The target was a bacterial four helix bundle protein, with the sequence: MSSFERFEDIDAWKKARELTNEVYALTRLDDFSRDYGLKDQIRRSSVSIMSNIAEGFERGGAKEFSRFLTIAKGSAGELRCQLYIATDQGYLDMAQSGKLISEVSEISRMIASLIRYLRSNKESC

The starting minibinder was: SILEEMIETVKEDREADENDIEEAKEELKNEGLPEDDIELLEFLIEAYRKFVAHDSALIAYLEEKLAEEQAQ

Structure prediction before any mutation:
């Protein structure tokens, strides 16, 4: 895993950005746009992934980055749950749901890999 | 089926998280760890336990949906 100059260059962050755009687009449509509670929650969860990756990076220490990456992974889990809720309510069909859940799982695995890398490199930054 | 694939994916994710917990627990057994290393490892273990619990609940939910689908 290479050192990044900016959090915008981190693959997990870039994929989370794409996912956040999809979440905002979905929550503008049809019955989903009128479920204000779930719409607000799912948007917050997707943004939280990006925000925690970025904040962890900006703090500049491997331990702080690991802590914020762990929080980001938790937000990915929340988003996954909310996608199942949206599917149960009929806001997403199974194909849309499967695609988005796969993307969240990929992001979660990328975050876990970063945490493992930072743990084996016990340098303070 | 899509449900079967989703169940397998979540089970694999749960196993990976369980392995990360066990590695962190083994690391905690090392003597002379700085306090901030101990605090980080304990934070990671607690957070990952919640991830495993969430994965387990999701697997149970998906298995119920699969059983309903197969009963039709």
């Amino acid at each position: 895993m290479s050192s990044f100059e900016r959090f915008e260059d981190i693959d997990a962050w870039k994929k989370a950005r794409e996912l956040t755009n999809e979440v905002y687009a979905l929550t503008r449509l049809d019955d989903f746009s009128r479920d204000y509670g779930l719409k607000d929650q799912i948007r917050r969860s997707s943004v939280s992934i990006m925000s925690n990756i970025a904040e962890g990076f900006e703090r500049g220490g491997a331990k702080e980055f690991s802590r914020f990456l762990t929080i980001a992974k938790g937000s990915a889990g929340e988003l996954r749950c909310q996608l199942y809720i949206a599917t149960d309510q009929g806001y997403l069909d199974m194909a849309q749901s499967g695609k988005l859940i796969s993307e969240v799982s990929e992001i979660s695995r990328m975050i876990a890999s970063l945490i493992r890398y930072l743990r084996s490199n016990k340098e303070s930054c | 089926s899509i449900l079967e694939e989703m169940i397998e994916t979540v089970k694999e994710d749960r196993e990976a998280d369980e392995n990360d917990i066990e590695e962190a627990k083994e690391e905690l057994k090392n003597e002379g760890l700085p306090e901030d290393d101990i605090e980080l490892l304990e934070f990671l273990i607690e957070a990952y336990r919640k991830f495993v619990a969430h994965d387990s609940a999701l697997i149970a939910y998906l298995e119920e949906k699969l059983a309903e689908e197969q009963a039709q």

Every structure and outcome described here was computed, and none was measured in an experiment.

The first mutant, L44E in the binder's second helix, left predicted binding about unchanged. Leu44 had rested against the target's Thr70 and Ile115, whereas glutamate made a hydrogen bond to its Ser66 and a salt bridge to its Arg119. Meanwhile, binder Glu23 lost its bridge to that arginine, and binder Phe51 came off Thr70. Gains and losses apparently balanced, and the starting design remained the incumbent, the best so far.

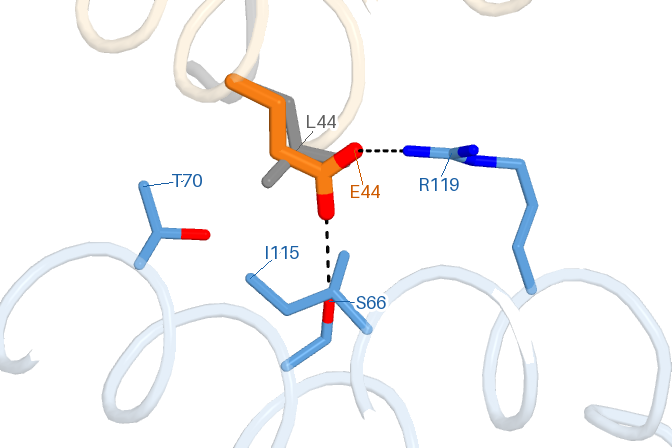
L44E is shown with the old side chain in gray, the new one in orange, and target Ser66, Thr70, Ile115 and Arg119 in blue. In every panel, a dashed line is a polar contact in that particular model; some don't hold up in repeat predictions, and the text doesn't count them.

L44F put an aromatic ring at the same position, and the modelled interface held roughly steady. Phenylalanine kept the contact with target Ile115 but gave up Thr70, while elsewhere binder Leu3 and Met6 reached target Met94. Position 44 seemed to accept quite different side chains, and leucine stayed.

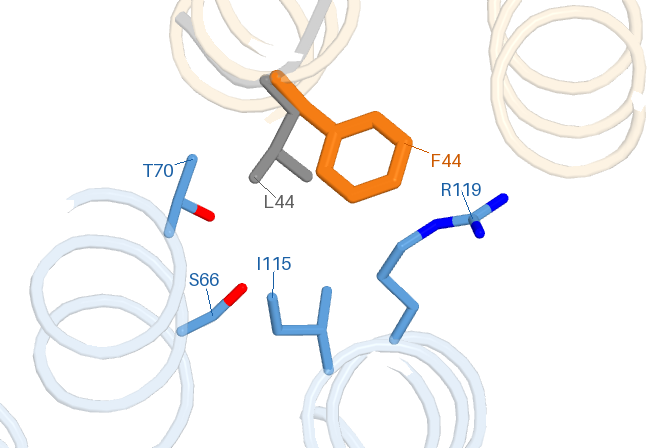
L44F is shown with target Ser66, Thr70, Ile115 and Arg119.

With L62M, toward the end of the second helix, the modelled interface improved. Methionine lay against target Tyr84, as leucine had. The gains came elsewhere: binder Met6 met target Met94, binder Val10 met target Arg80, and binder Asp37 formed a salt bridge to target Lys122. A flexible, unbranched side chain may have let the helices settle more closely. This mutant became the incumbent.

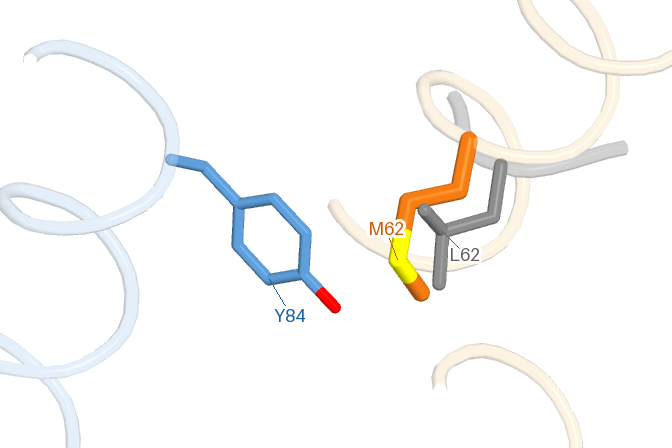
L62M appears beside target Tyr84.

The second-helix pair L40W/D55W was predicted to weaken binding greatly. Leu40 had sat against the target's Lys63, Ser66 and Arg67; tryptophan left Arg67, reached Arg119 and Lys122, and hydrogen-bonded to Ser66. At binder position 55, a salt bridge to target Arg80 gave way to packing against that arginine and Gly77. The lost charge pair or the added bulk could have been responsible, but neither mutation was tested alone.

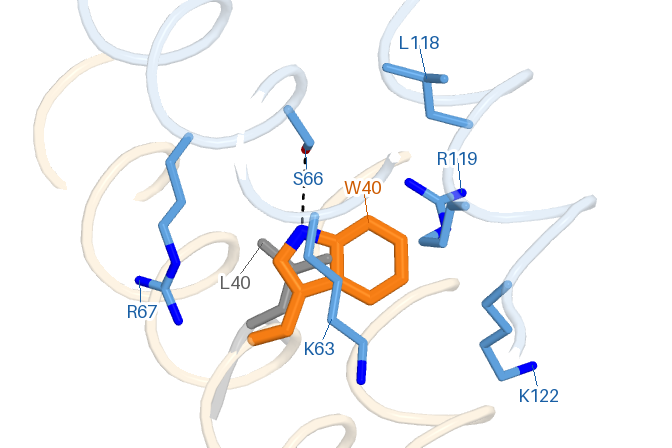
L40W is drawn among target Lys63, Ser66, Arg67, Leu118, Arg119 and Lys122.

D20E/F51E changed one residue in each helix, and the modelled interface deteriorated sharply. Glu20 kept the aspartate's salt bridge to target Arg116 and added one to Arg119, though its packing was lost. Phe51 had covered the target's Thr70, Lys73 and Gly74, while Glu51 held only Lys73, now with a salt bridge. Glycine leaves room on a helix surface for a flat ring, so losing that cover was a plausible cause, although D20E may have contributed.

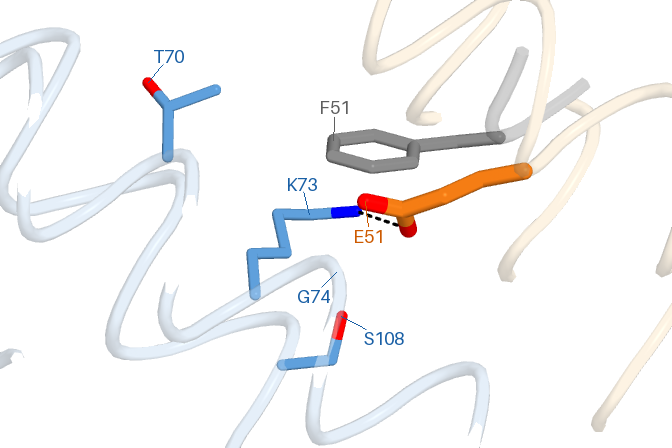
F51E is shown with target Thr70, Lys73, Gly74 and Ser108.

M62F reduced predicted binding. Where Met62 had leaned on target Tyr84, phenylalanine lay against Ile101 instead. Binder Met6 also lost Tyr84, and binder Val10 lost target Arg80. Both leucine and methionine at position 62 had reached the tyrosine, which suggested that a rigid ring fitted that space poorly.

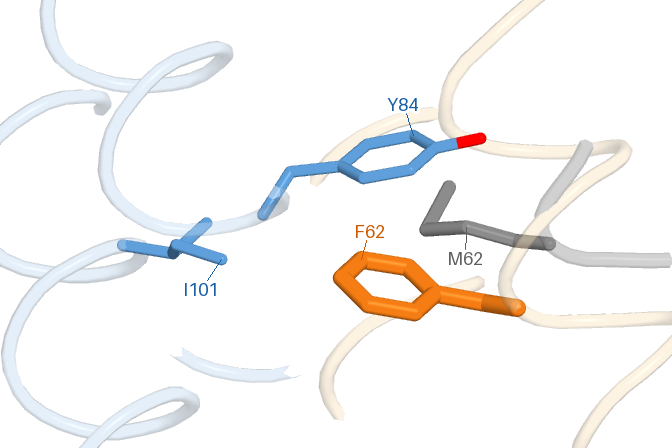
M62F appears with target Tyr84 and Ile101.

D17W/D36W replaced an aspartate in each helix and was predicted to destabilize the complex severely. Asp17 had formed a salt bridge with target Lys73, and Asp36 had rested against target Lys63. The mutant could not be placed reliably on the target, so nothing could be said about the tryptophans' contacts.

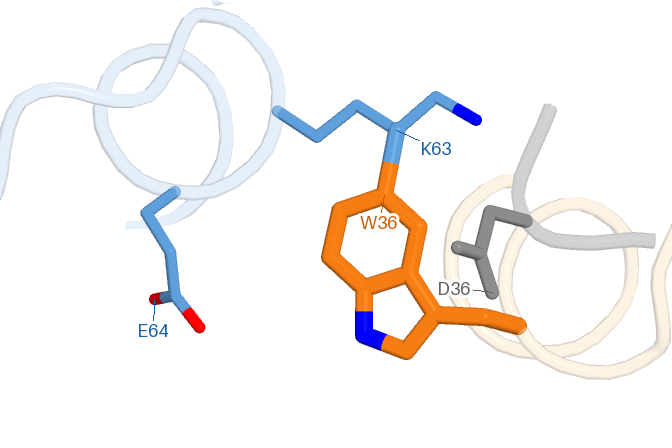
D36W is drawn with target Lys63 and Glu64.

For D36W/D37Q, near the start of the second helix, predicted binding was essentially unchanged. Trp36 stayed against target Lys63 and also reached Cys125. Gln37 gave up the aspartate's salt bridges to target Lys63 and Lys122, but binder Glu39 picked up Lys63, perhaps compensating. The incumbent stayed, and the tolerance of Trp36 here cast suspicion on D17W in the previous mutant.

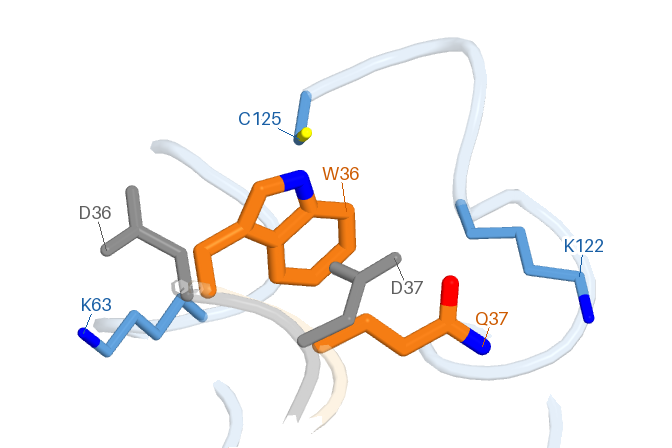
D36W/D37Q is shown with target Lys63, Lys122 and Cys125.

Y48K, in the middle of the second helix, was predicted to impair binding badly. Tyr48 had lain along target Lys73, whereas the new lysine only grazed target Ala112. The mutation probably cost twice, removing a ring from the hydrocarbon stem of Lys73 and bringing positive charge to an already basic surface.

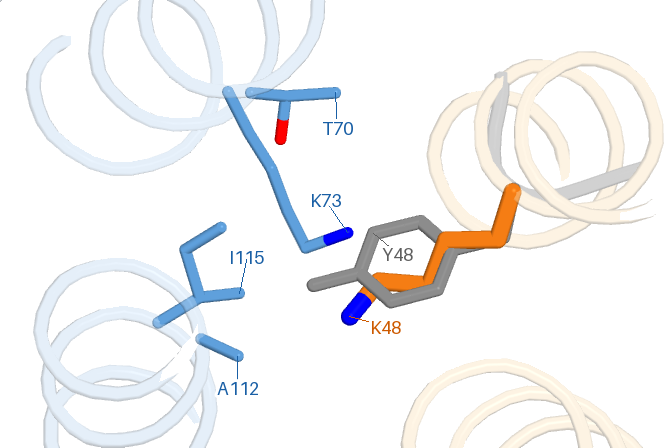
Y48K appears among target Thr70, Lys73, Ala112 and Ile115.

D13T/H54R, with one mutation in each helix, was predicted to strengthen binding. Asp13 had made salt bridges to the target's Arg80 and Arg109 and a hydrogen bond to its Ser105, all residues that threonine merely brushed. His54 had touched target Gly77; arginine kept that contact, extended to Cys81 and hydrogen-bonded to the backbone of Gly74. Its longer reach may have outweighed the lost bridges, though the credit could not be divided. Both mutations joined L62M in the new incumbent.

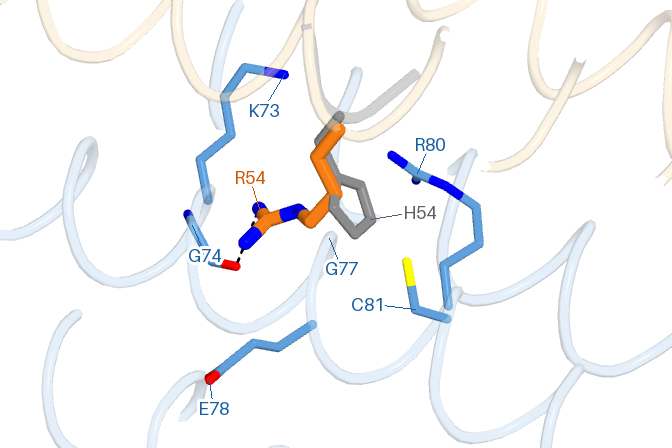
H54R is shown with target Lys73, Gly74, Gly77, Glu78, Arg80 and Cys81.

With F43K/R54M, both in the second helix, predicted binding fell steeply. Phe43 had packed against target Arg67 and Thr70, but lysine found no lasting partner, perhaps repelled by the arginine. Met54 kept target Gly77 while losing Cys81 and the backbone hydrogen bond. Binder Leu40 and Leu44 lost packing as well, so the disturbance spread beyond the two mutations, either of which could have mattered.

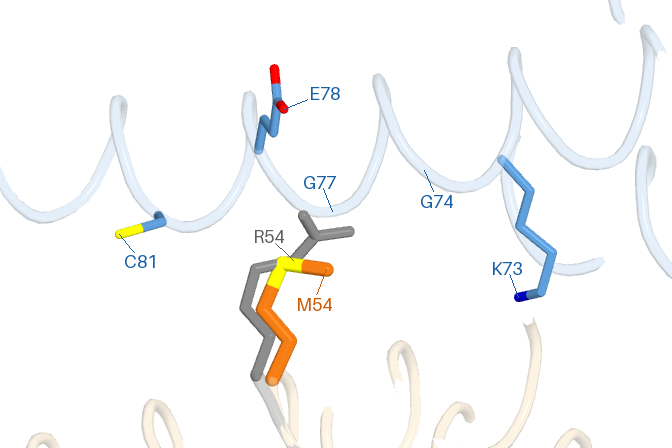
R54M is drawn with target Lys73, Gly74, Gly77, Glu78 and Cys81.

D36Q made no appreciable difference to the modelled interface. Glutamine still lay against target Lys63, without the salt bridge that aspartate made in this incumbent. That charge pair therefore looked dispensable, but the mutation was not carried forward.

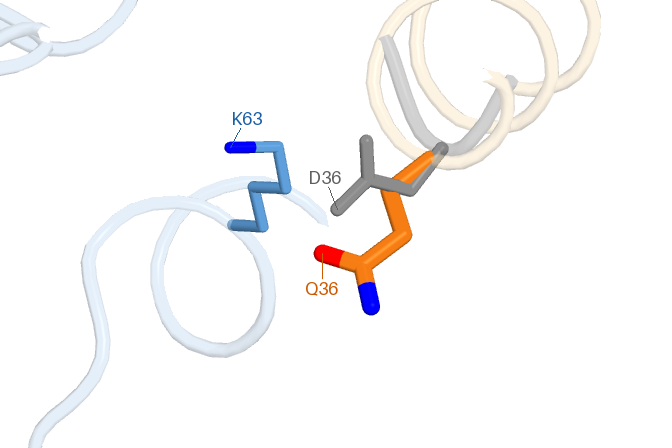
D36Q appears beside target Lys63.

E39D shortened an acidic side chain in the second helix, and predicted binding stayed about level. Both residues only skimmed target Arg67, so there was probably little to gain or lose. Glu39 was retained.

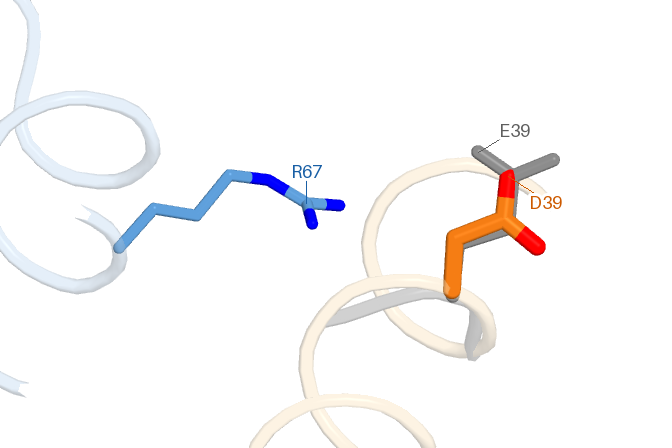
E39D is shown beside target Arg67.

M6T/L41Q was predicted to destabilize the complex. In the first helix, Met6 had spanned the target's Tyr84, Met94 and Gly98, whereas the shorter threonine packed only against Ile101. Position 41, in the second helix, hardly met target Arg119 before or after, though binder Glu27 lost its bridge to that arginine. Uncovering the hydrophobic patch seemed the likelier cause, but L41Q could not be excluded.

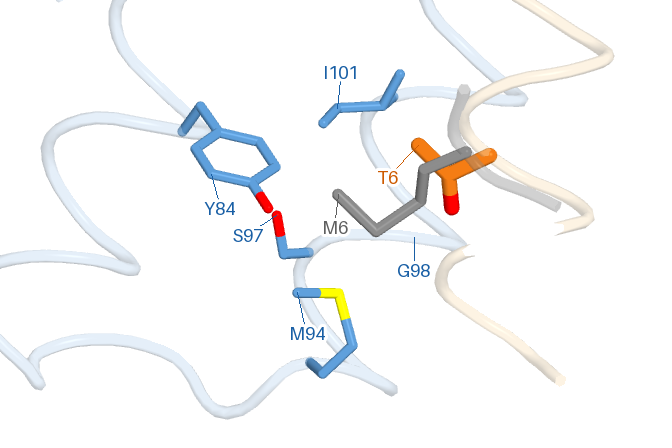
M6T is drawn among target Tyr84, Met94, Ser97, Gly98 and Ile101.

With D17W/D36I, the modelled interface deteriorated drastically. The two aspartates had formed salt bridges to target Lys73 and Lys63, respectively, and the mutant gave no trustworthy arrangement from which to read new contacts. Since position 36 had tolerated glutamine and, alongside D37Q, tryptophan, D17W was again the stronger suspect, although it was never tried alone.

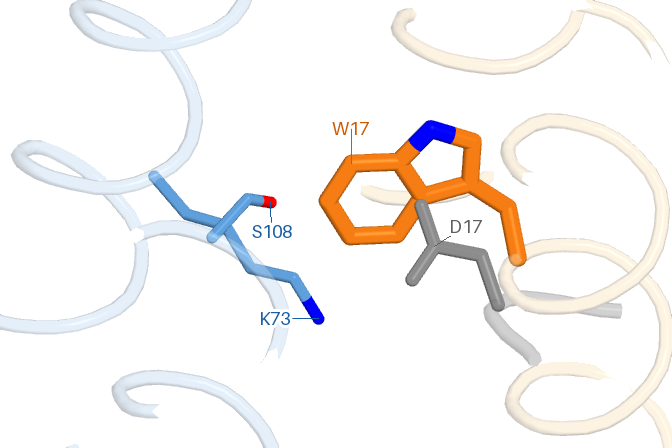
D17W is shown with target Lys73 and Ser108.

A24L, in the first helix, had a roughly neutral effect on predicted binding. Alanine had scarcely reached target Arg119, and leucine packed against it, while binder Arg54 gained contact with target Glu78. Extra contact with flexible, charged side chains was apparently worth little here, and the incumbent stood.

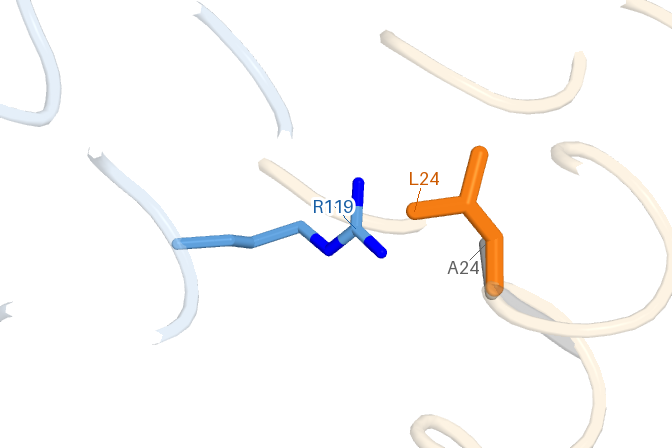
A24L appears beside target Arg119.

D36Q/L40Q was predicted to weaken binding. Gln36 again touched target Lys63 without a salt bridge. Gln40 exchanged leucine's packing against target Lys63 and Ser66 for a hydrogen bond to the serine, and binder Leu44 came away from target Thr70 and Ile115. Because D36Q alone had been neutral, the loss pointed to L40Q, whose hydrogen bond seemingly could not replace the nonpolar fit.

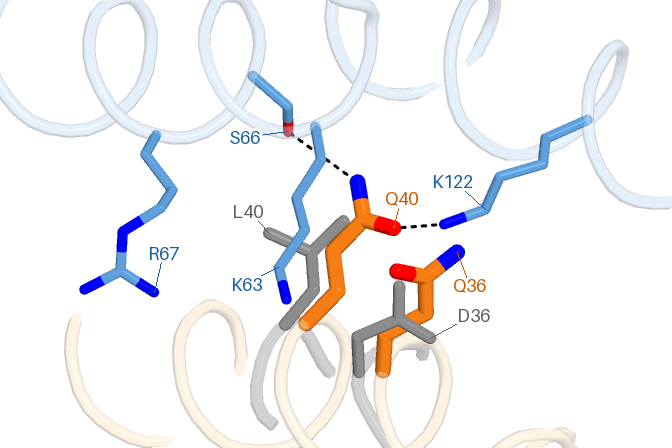
D36Q/L40Q is drawn with target Lys63, Ser66, Arg67 and Lys122.

The best design overall carried D13T/H54R/L62M. Its interface was modelled with confidence, and its predicted binding was greatly improved over the start. Its sequence was: SILEEMIETVKETREADENDIEEAKEELKNEGLPEDDIELLEFLIEAYRKFVARDSALIAYMEEKLAEEQAQ

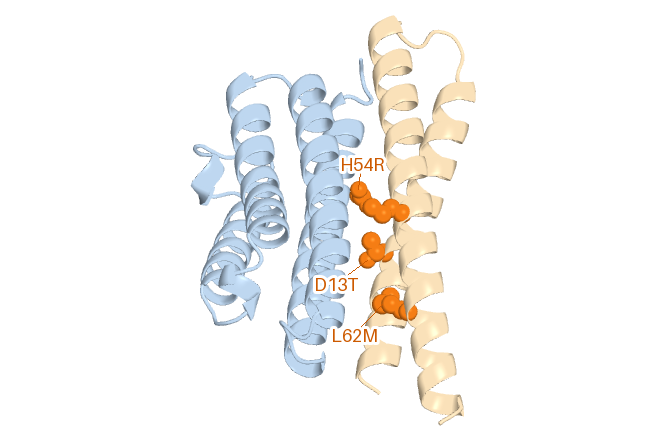
The whole final complex is shown with the target in pale blue, the binder in pale orange, and the side chains of D13T/H54R/L62M as orange spheres.

Taken together, the predictions favored a binder that laid nonpolar side chains along the target's basic stretch from Lys63 to Gly74. The clearest evidence was for aromatic Tyr48 over lysine and aliphatic Leu40 over glutamine, with paired mutations suggesting similar roles for Phe43 and Phe51. Also on paired evidence, they favored acidic Asp17 and Asp55 opposite target Lys73 and Arg80, and a long hydrogen-bond donor, Arg54, reaching the backbone of target Gly74. Around target Tyr84 they favored flexible hydrophobic side chains, methionine at binder position 62 and probably at 6.

Binder positions 24, 36, 37, 39 and 44 accepted changes without predicted benefit. The predictions argued against swapping the central aromatics for charged residues, making position 40 polar, or putting phenylalanine at 62, and probably against tryptophan in place of the acids at 17 and 55.